# A nanobody on the helical face of a putative hydrolase

The surface covered by this nanobody, on the putative metal-dependent hydrolase F7888_07520, was formed mainly by helices. A stretch rich in aspartate and glutamate lay beside a patch of mixed polar and aliphatic side chains. All structures were computed, and each gain, loss or preservation of binding was a computational judgment, never a measurement.

Target sequence: MDHRYPIGTFEFEGEITNGVINDWIDQIEELPKLLREAVKELNNEQLDTPYRSGGWTVRQVIHHISDSHMNAYVRFKLALTEENPVIKPYDEGKWAELSDYTMPIDLSLSLLEALHSRLTNLLRSLNIEDTKKTFIHPDSGEVSIGLNIGIYAWHGRHHLAHITSLIKHKGW

Starting nanobody: QVQLVESGGALVQPGGSLRLSCAASGFTISDGSLRWYRQAPGKEREWVAGMRISKGRTSYEDSVKGRFTISRDDARNTVYLQMNSLKPEDTAVYYCNVLGVIEYWGQGTQVTVSS

Predicted starting complex, target first:
């Protein structure tokens, strides 16, 4: 198992249909509950364990998901309300070193619950033509809303798998 | 051992009905999403139907909406897909998926709709 990519990288071939979009939205909607269930019995020592050698701690992973998905939420709204806007990327490694990444995980878990509730309500209101609207990521180029739904369905489960793989490896 | 096992796939004439079952063993279906996928020969696997366990909300691919119904029986730890008004284009291997903290896939069951 590749501990850095336990469920692989995001790959999608074929047409982004309503069915594919609905499946991705369901994954986004379920993530906060699944994440809370995965970590609810971990103590502070466990939370402060890196998920792999040289990787983030479980605590950092949880706060990162919150930061990443707040950025994604904004990018969705910009793409829906502006013509192909350029979004600002962020240095996730440096963000994970800021002092708020040492805080209790419940802050980010609660934030994710509210954030994903608003996000999935918004995404379910879109028709297929809305999903073709785009934004520009300075590093990766043009990204459609439809593809971005898939990326963030994967991203949430990517990091959930970091945590669950660690729990399994440690026998916790 | 932990597994999902589909059953109920068969050869059926157009317009017929089938009920697929997906039994979980080694874990309890309790949270997350229940899904059915299908893969026709030479095609990519596609999502067919889903159910959110905690809310009971169901959703369906457009081509099966009104014909297929996903459901579950908690006492039997089993997921179902009722398929009515079957068409030749429904021919595929059908896979059960339970997406919780861990994702589980079944081995698939063959549905063939042919006169």
């Amino acid at each position: 198992m590749d501990h850095r990519y336990p469920i692989g990288t995001f790959e999608f071939e074929g047409e982004i249909t309503n069915g594919v979009i609905n499946d991705w939205i369901d994954q986004i909607e379920e993530l906060p509950k699944l994440l809370r269930e995965a970590v609810k019995e971990l103590n502070n020592e466990q939370l402060d364990t890196p998920y792999r050698s040289g990787g983030w701690t479980v605590r950092q992973v949880i706060h990162h998901i919150s930061d990443s998905h707040m950025n994604a939420y904004v990018r969705f709204k910009l793409a829906l309300t502006e013509e192909n806007p350029v979004i600002k990327p962020y240095d996730e490694g440096k963000w994970a070193e800021l002092s708020d990444y040492t805080m209790p995980i419940d802050l980010s878990l609660s934030l994710l619950e509210a954030l994903h509730s608003r996000l999935t309500n918004l995404l379910r209101s879109l028709n297929i033509e809305d999903t073709k609207k785009t934004f520009i990521h300075p590093d990766s180029g043009e990204v459609s809303i439809g593809l971005n739904i898939g990326i963030y369905a994967w991203h949430g489960r990517h990091h959930l798998a970091h945590i669950t793989s660690l729990i399994k490896h440690k026998g916790w | 051992q932990v597994q999902l096992v589909e059953s109920g796939g068969a050869l059926v004439q157009p317009g017929g009905s089938l009920r697929l079952s997906c039994a979980a063993s080694g874990f309890t279906i309790s949270d997350g999403s229940l899904r059915w996928y299908r893969q026709a020969p030479g095609k990519e696997r596609e999502w067919v139907a889903g159910m959110r366990i905690s809310k009971g909300r169901t959703s369906y691919e457009d081509s099966v909406k009104g014909r297929f119904t996903i459901s579950r029986d908690d006492a039997r730890n089993t997921v179902y897909l009722q398929m009515n008004s079957l068409k030749p284009e429904d021919t595929a291997v059908y896979y059960c998926n339970v997406l919780g903290v861990i994702e589980y896939w079944g081995q698939g069951t063959q549905v063939t709709v042919s006169s």

Residues are numbered sequentially along each chain, without an antibody numbering scheme. Each mutant was made from, and compared with, the working design, the best one up to that point.

## R52Y

R52Y, in CDR2, was likely neutral for binding. Arg52 had formed salt bridges with the target's Glu29 and Glu30, whereas tyrosine hydrogen-bonded to Asp23 and lay against Asp26 and Glu30. The binder's Ile53 gained contacts and its Asp31 lost a salt bridge, so gains and losses may have cancelled. Arginine was retained.

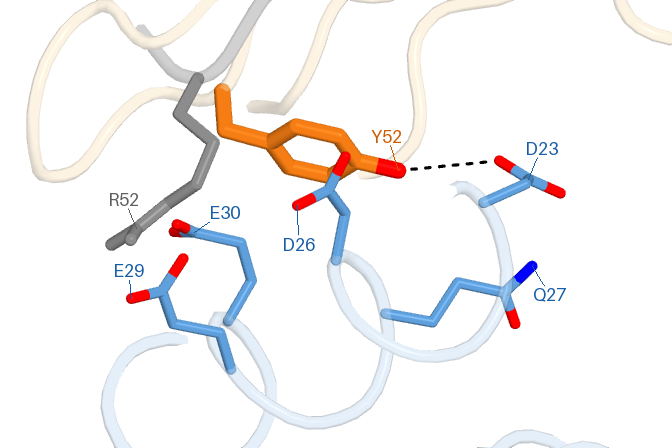
R52Y near Asp23, Asp26, Glu29 and Glu30, with the old side chain gray, the new one orange and target residues blue. In every panel, a dashed line is a polar contact in that particular model; the text follows the consensus of the predictions, so the two can differ.

## S33R and V101I

Predicted engagement of the target waned with S33R and V101I, and both were dropped. Ser33 in CDR1 had only grazed the target's Asp26 and Glu30, while Val101 in CDR3 had rested on Leu34, Glu37 and Thr164. The mutant could not be placed reliably, leaving no new contacts to explain the loss.

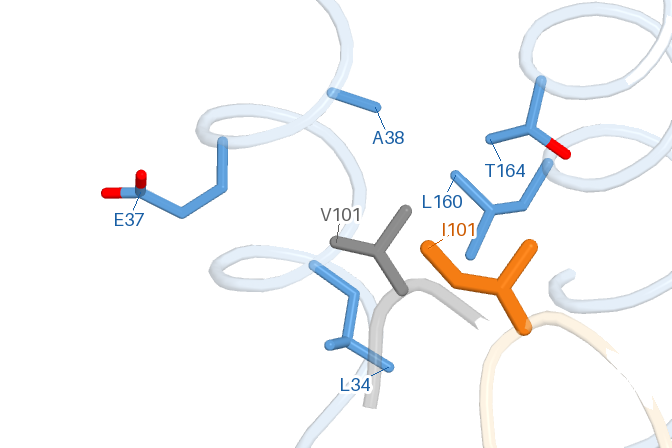
V101I near the target's Leu34, Glu37 and Thr164.

## R57W and V101L

The pairing of R57W with V101L was predicted to hurt binding. It removed the CDR2 arginine that had paired with the target's Glu29 and altered the branching of the side chain facing Leu34. No dependable complex emerged, and neither change could be blamed individually. Both were set aside.

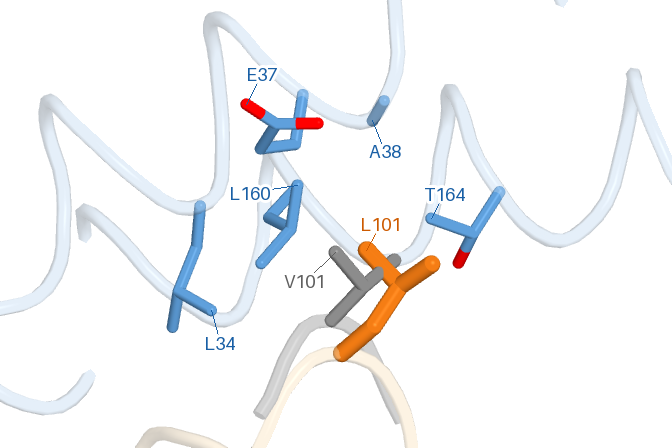
V101L near the target's Leu34, Glu37 and Thr164.

## I102Y

What I102Y did, in the model, was boost binding. Ile102 in CDR3 had scarcely reached the target's Arg157, but tyrosine settled against Thr164. Its broad ring probably covered surface that isoleucine had left open. This mutant became the working design.

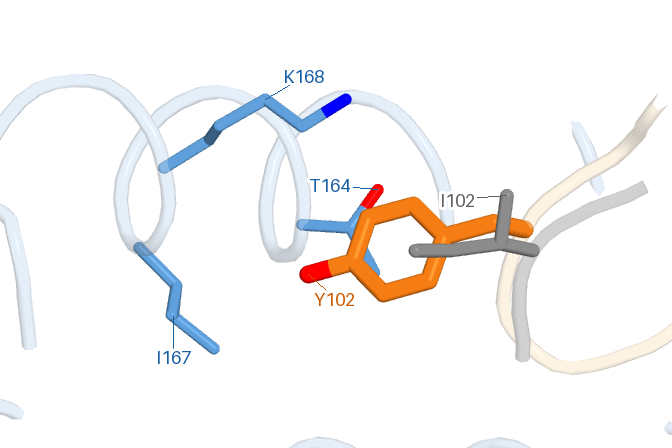
I102Y near the target's Thr164, Ile167 and Lys168.

## Y102N

The binder bearing Y102N was expected to engage the target less tightly than the working design. Asparagine gave up the Thr164 contact and only brushed Arg157, while the binder's Val101 traded Leu34 for Thr164. Like isoleucine, asparagine seemed to lack the ring's reach. Tyr102 stayed.

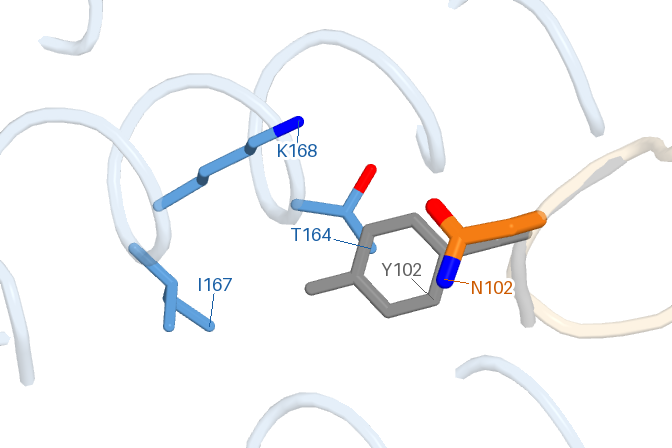
Y102N near the target's Thr164, Ile167 and Lys168.

## D31N and G100L

D31N with G100L was likely to be highly detrimental to binding, and was discarded. Asp31 in CDR1 had formed a salt bridge with the target's Lys33, and the backbone of Gly100 in CDR3 had hydrogen-bonded to Arg157. The mutant's position was uncertain. Leucine may have crowded a site suited to glycine, but the two changes were not separated.

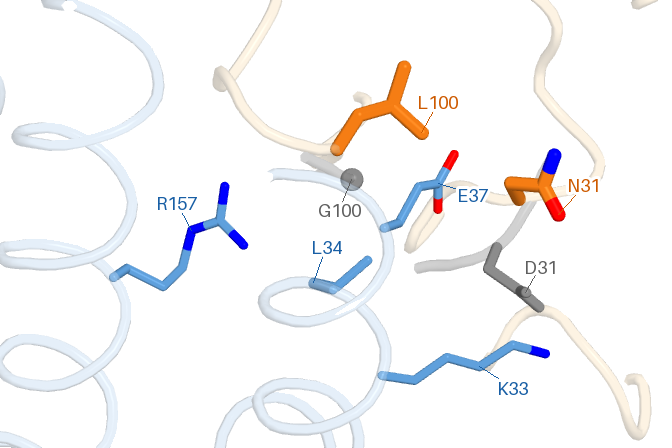
D31N and G100L, laid onto the earlier design's pose, near the target's Lys33, Leu34, Glu37 and Arg157.

## V101W

Modelled engagement weakened with V101W. Tryptophan kept valine's contacts with the target's Leu34 and Glu37, added Ala38 and Thr164, and hydrogen-bonded to the Leu34 backbone. These additions did not explain the loss, although the bulky ring may have fitted only with strain. Valine remained.

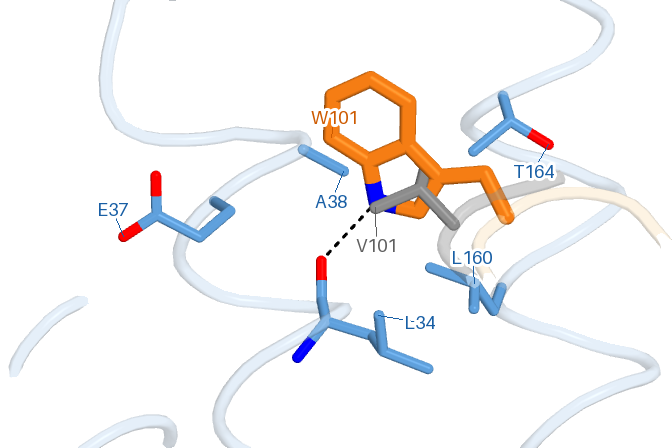
V101W near the target's Leu34, Glu37, Ala38 and Thr164.

## R52L

The R52L change was predicted to help binding greatly, and it entered the working design. Leucine preserved arginine's contact with the target's Asp26, Glu29 and Glu30, giving up two salt bridges but also an approach to the like-charged Arg124. The binder's Ser54 gained a hydrogen bond to Glu30. Exposed salt bridges often yield little once the loss of hydration is counted, and a side chain smaller than arginine or tyrosine may have let CDR2 settle better.

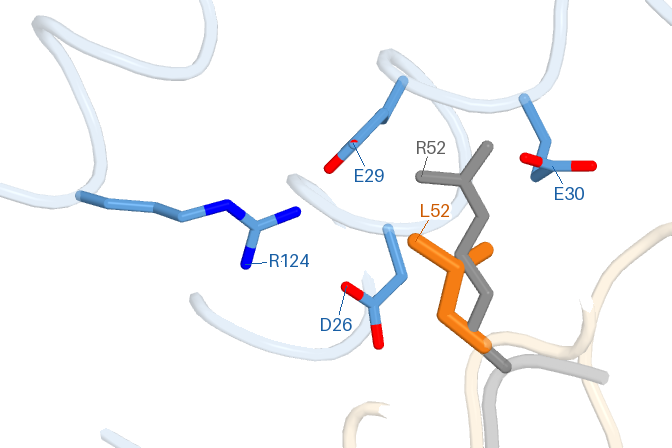
R52L near the target's Asp26, Glu29, Glu30 and Arg124.

## R57Y

R57Y left computed binding essentially as it was. Arg57 had bridged to the target's Asp26 and Glu29 while lying against the positive Arg124. Tyrosine kept only the Arg124 contact, so lost attraction plausibly balanced relieved repulsion. The change was not adopted.

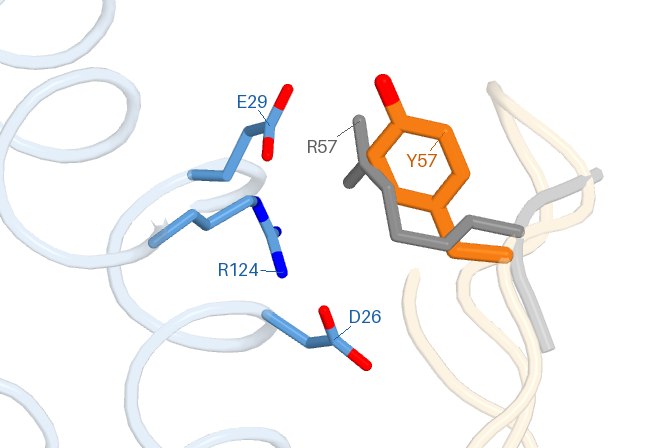
R57Y near the target's Asp26, Glu29 and Arg124.

## S33K and R57Y

The binder bearing S33K and R57Y was predicted to hold the target far less tightly, and was rejected. Tyr57 again touched only Arg124, while lysine replaced serine's faint contact with salt bridges to the target's Asp23 and Asp26. Since R57Y alone had been neutral, suspicion fell on the lysine. Burying its charge near the binder's Arg35, already paired with Asp23, may have cost more than the bridges returned.

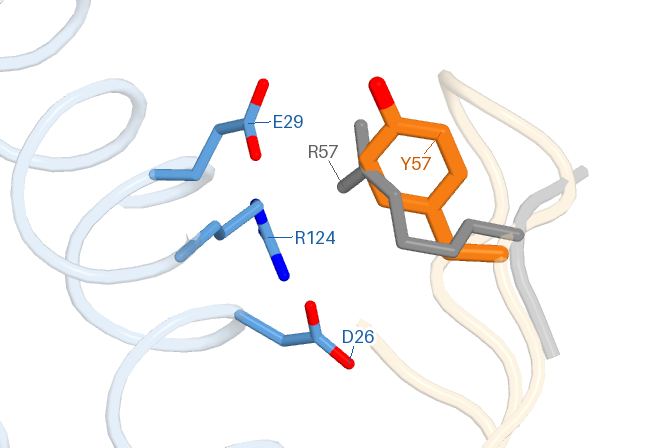
R57Y near the target's Asp26, Glu29 and Arg124.

## S54T

S54T, in CDR2, was likely detrimental to binding. Threonine preserved serine's hydrogen bond to the target's Glu30, but the binder's Leu52 lost contact with Glu29. The added methyl group may have nudged the loop out of place. Serine was kept.

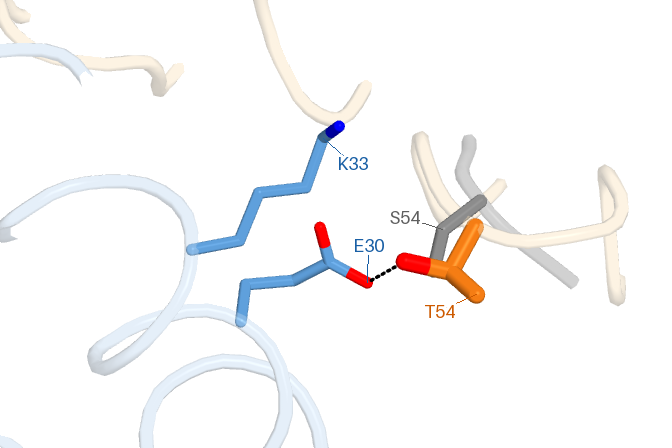
S54T near the target's Glu30 and Lys33.

## R35V

Predicted engagement fell sharply with R35V. Arg35 in CDR1 had lain against the target's Asp23 and formed a salt bridge with it. Valine, short and uncharged, could supply no such pairing, and the mutant found no well-defined binding position. Arg35 therefore appeared to be an anchor, and it stayed.

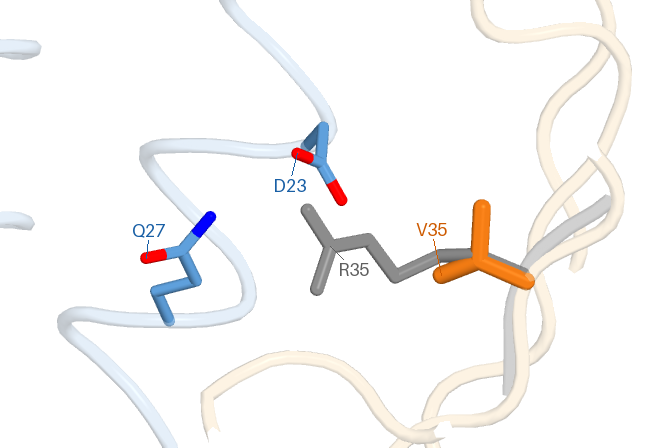
R35V, laid onto the earlier design's pose, near the target's Asp23 and Gln27.

## G32P

The G32P change in CDR1 hurt modelled binding badly and was abandoned. The backbone of Gly32 had hydrogen-bonded to the target's Glu30. Proline, which has no amide hydrogen to donate, merely pressed against Glu30 and Leu34. The binder's Leu52 and Arg57 each lost a contact and CDR3 rearranged its own, gaining a hydrogen bond from Tyr102 to Thr164. The missing backbone bond and a stiffer loop probably outweighed that gain.

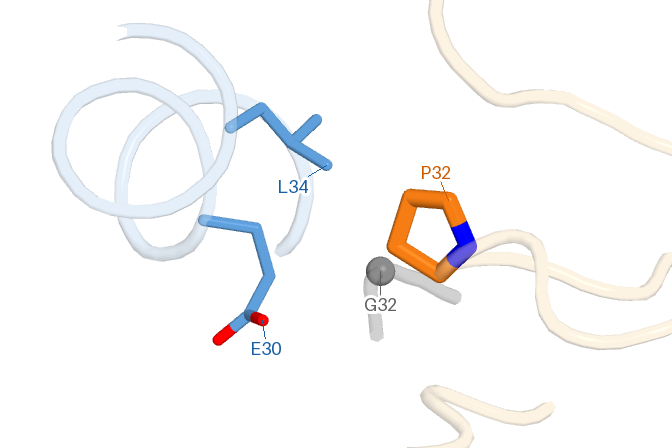
G32P near the target's Glu30 and Leu34.

## D31I and S33V

Together, D31I and S33V boosted predicted binding, and both joined the working design. Asp31 had paired with the target's Lys33 but sat near the like-charged Glu30 and Glu37. Isoleucine removed that conflict and nestled against Lys33 and Leu34. Val33 made firm contact with Asp26 and Gln27 where serine had only grazed Asp26, and the binder's Val101 reached Ala38. Nonpolar packing on the carbon portions of polar side chains seemed to pay, though neither change could be credited alone.

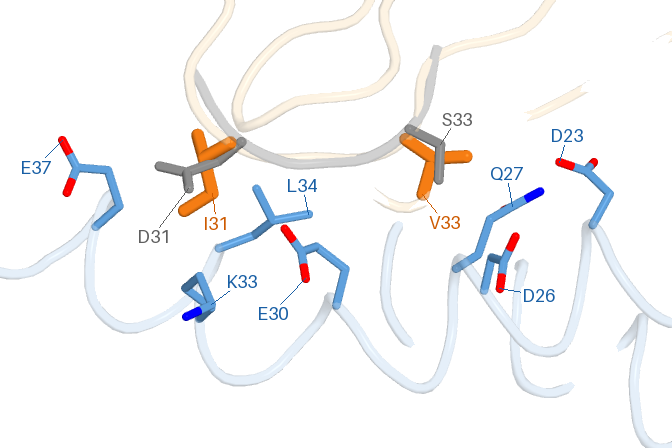
D31I and S33V near the target's Asp26, Gln27, Glu30, Lys33, Leu34 and Glu37.

## L52W and R57K

The binder bearing L52W and R57K was expected to bind less tightly and was not kept. Tryptophan retained leucine's contacts and added a hydrogen bond to the target's Glu30, and the binder's Ser54 gained one to Lys33. However, Lys57 lost arginine's salt bridge to Glu29 while remaining near Arg124, and the binder's Lys55 also let go of Glu29. Bulk at 52, uncompensated repulsion at 57, or both could have been responsible.

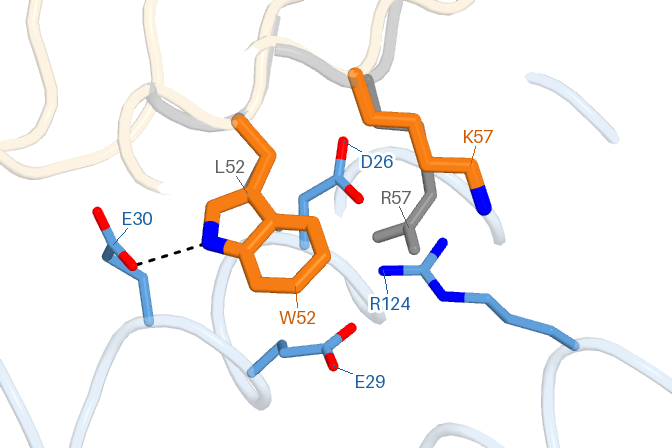
L52W and R57K near the target's Asp26, Glu29, Glu30 and Arg124.

## I53L

I53L, in CDR2, was likely neutral for binding. Ile53 had no lasting contact with the target, and leucine only skimmed Glu30, although the backbone of the binder's Ser54 gained a hydrogen bond to that residue. The position appeared peripheral, and isoleucine remained.

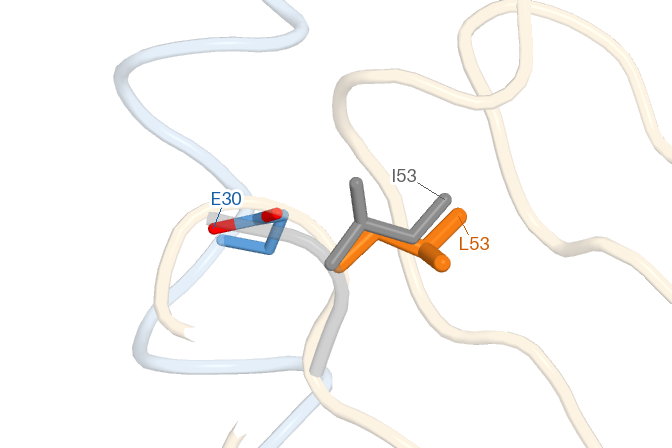
I53L near the target's Glu30.

## L52G

Computed engagement persisted about unchanged with L52G. Leucine's packing on the target's Asp26, Glu29 and Glu30 gave way to a backbone hydrogen bond with Asp26. The binder's Ser54 added bonds to Glu30 and Lys33, while Lys55 lost its bridge to Glu29. This suggested that the earlier gain at 52 owed more to removing arginine's bulk than to leucine's own contacts. Leucine was retained.

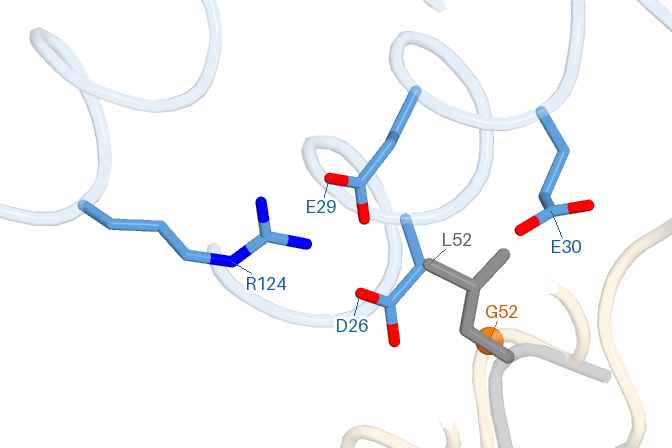
L52G near the target's Asp26, Glu29, Glu30 and Arg124.

## V101I

The V101I change alone was predicted to be neutral and was not adopted. Isoleucine kept valine's contacts with the target's Glu37 and Ala38 and exchanged Leu34 for Thr164. This tolerance pointed to S33R as the trouble in their earlier pairing, though the working design had since changed.

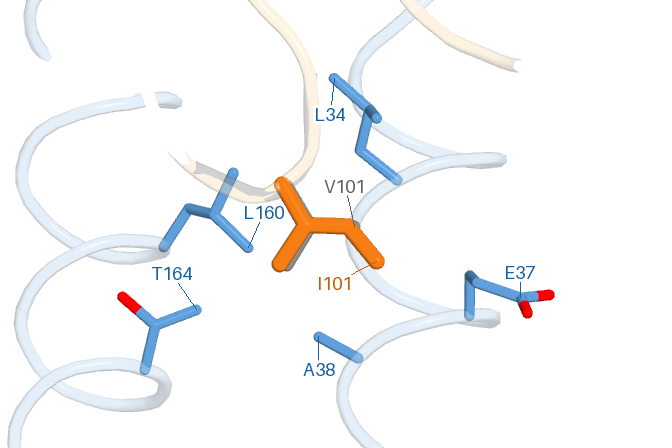
V101I near the target's Leu34, Glu37, Ala38 and Thr164.

## The resulting design

The best design carried D31I, S33V, R52L and I102Y. It had a confidently modelled interface and was predicted to bind far better than the starting nanobody.

Final sequence: QVQLVESGGALVQPGGSLRLSCAASGFTISIGVLRWYRQAPGKEREWVAGMLISKGRTSYEDSVKGRFTISRDDARNTVYLQMNSLKPEDTAVYYCNVLGVYEYWGQGTQVTVSS

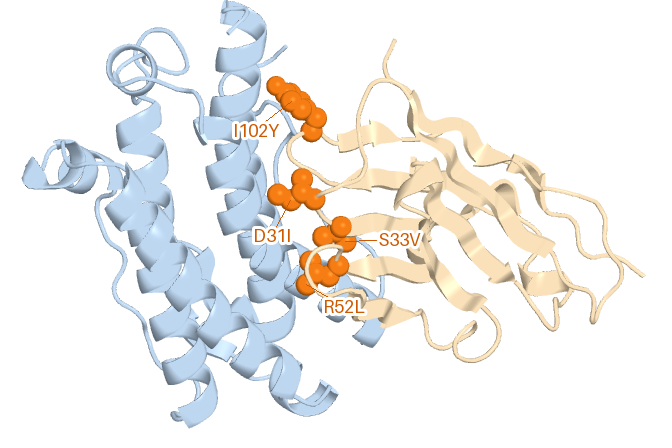
The whole final complex, with the target pale blue, the binder pale orange and side chains that differ from the start as orange spheres.

## What this target wants from a binder

The predictions favored a few precise polar contacts surrounded by compact, uncharged side chains. The binder's Arg35 paired with the target's Asp23, while the Gly32 backbone and the Ser54 side chain bonded to Glu30. Trp47 against Gly19 and Asp23, and Leu99 and Gly100 against Arg157, also lined the interface but were never changed individually.

Around these, the models preferred isoleucine at binder position 31 together with valine at 33, leucine or glycine at 52, a small branched side chain at 101, and tyrosine at 102 to cover the target's Thr164. Position 53 accepted leucine, and 57 accepted tyrosine.

The predictions argued against losing Arg35, and against proline at 32, long cationic side chains at 33, large ones at 52, threonine at 54 and tryptophan at 101. Although this surface was acidic, more positive charge or more contacts did not reliably improve predicted binding.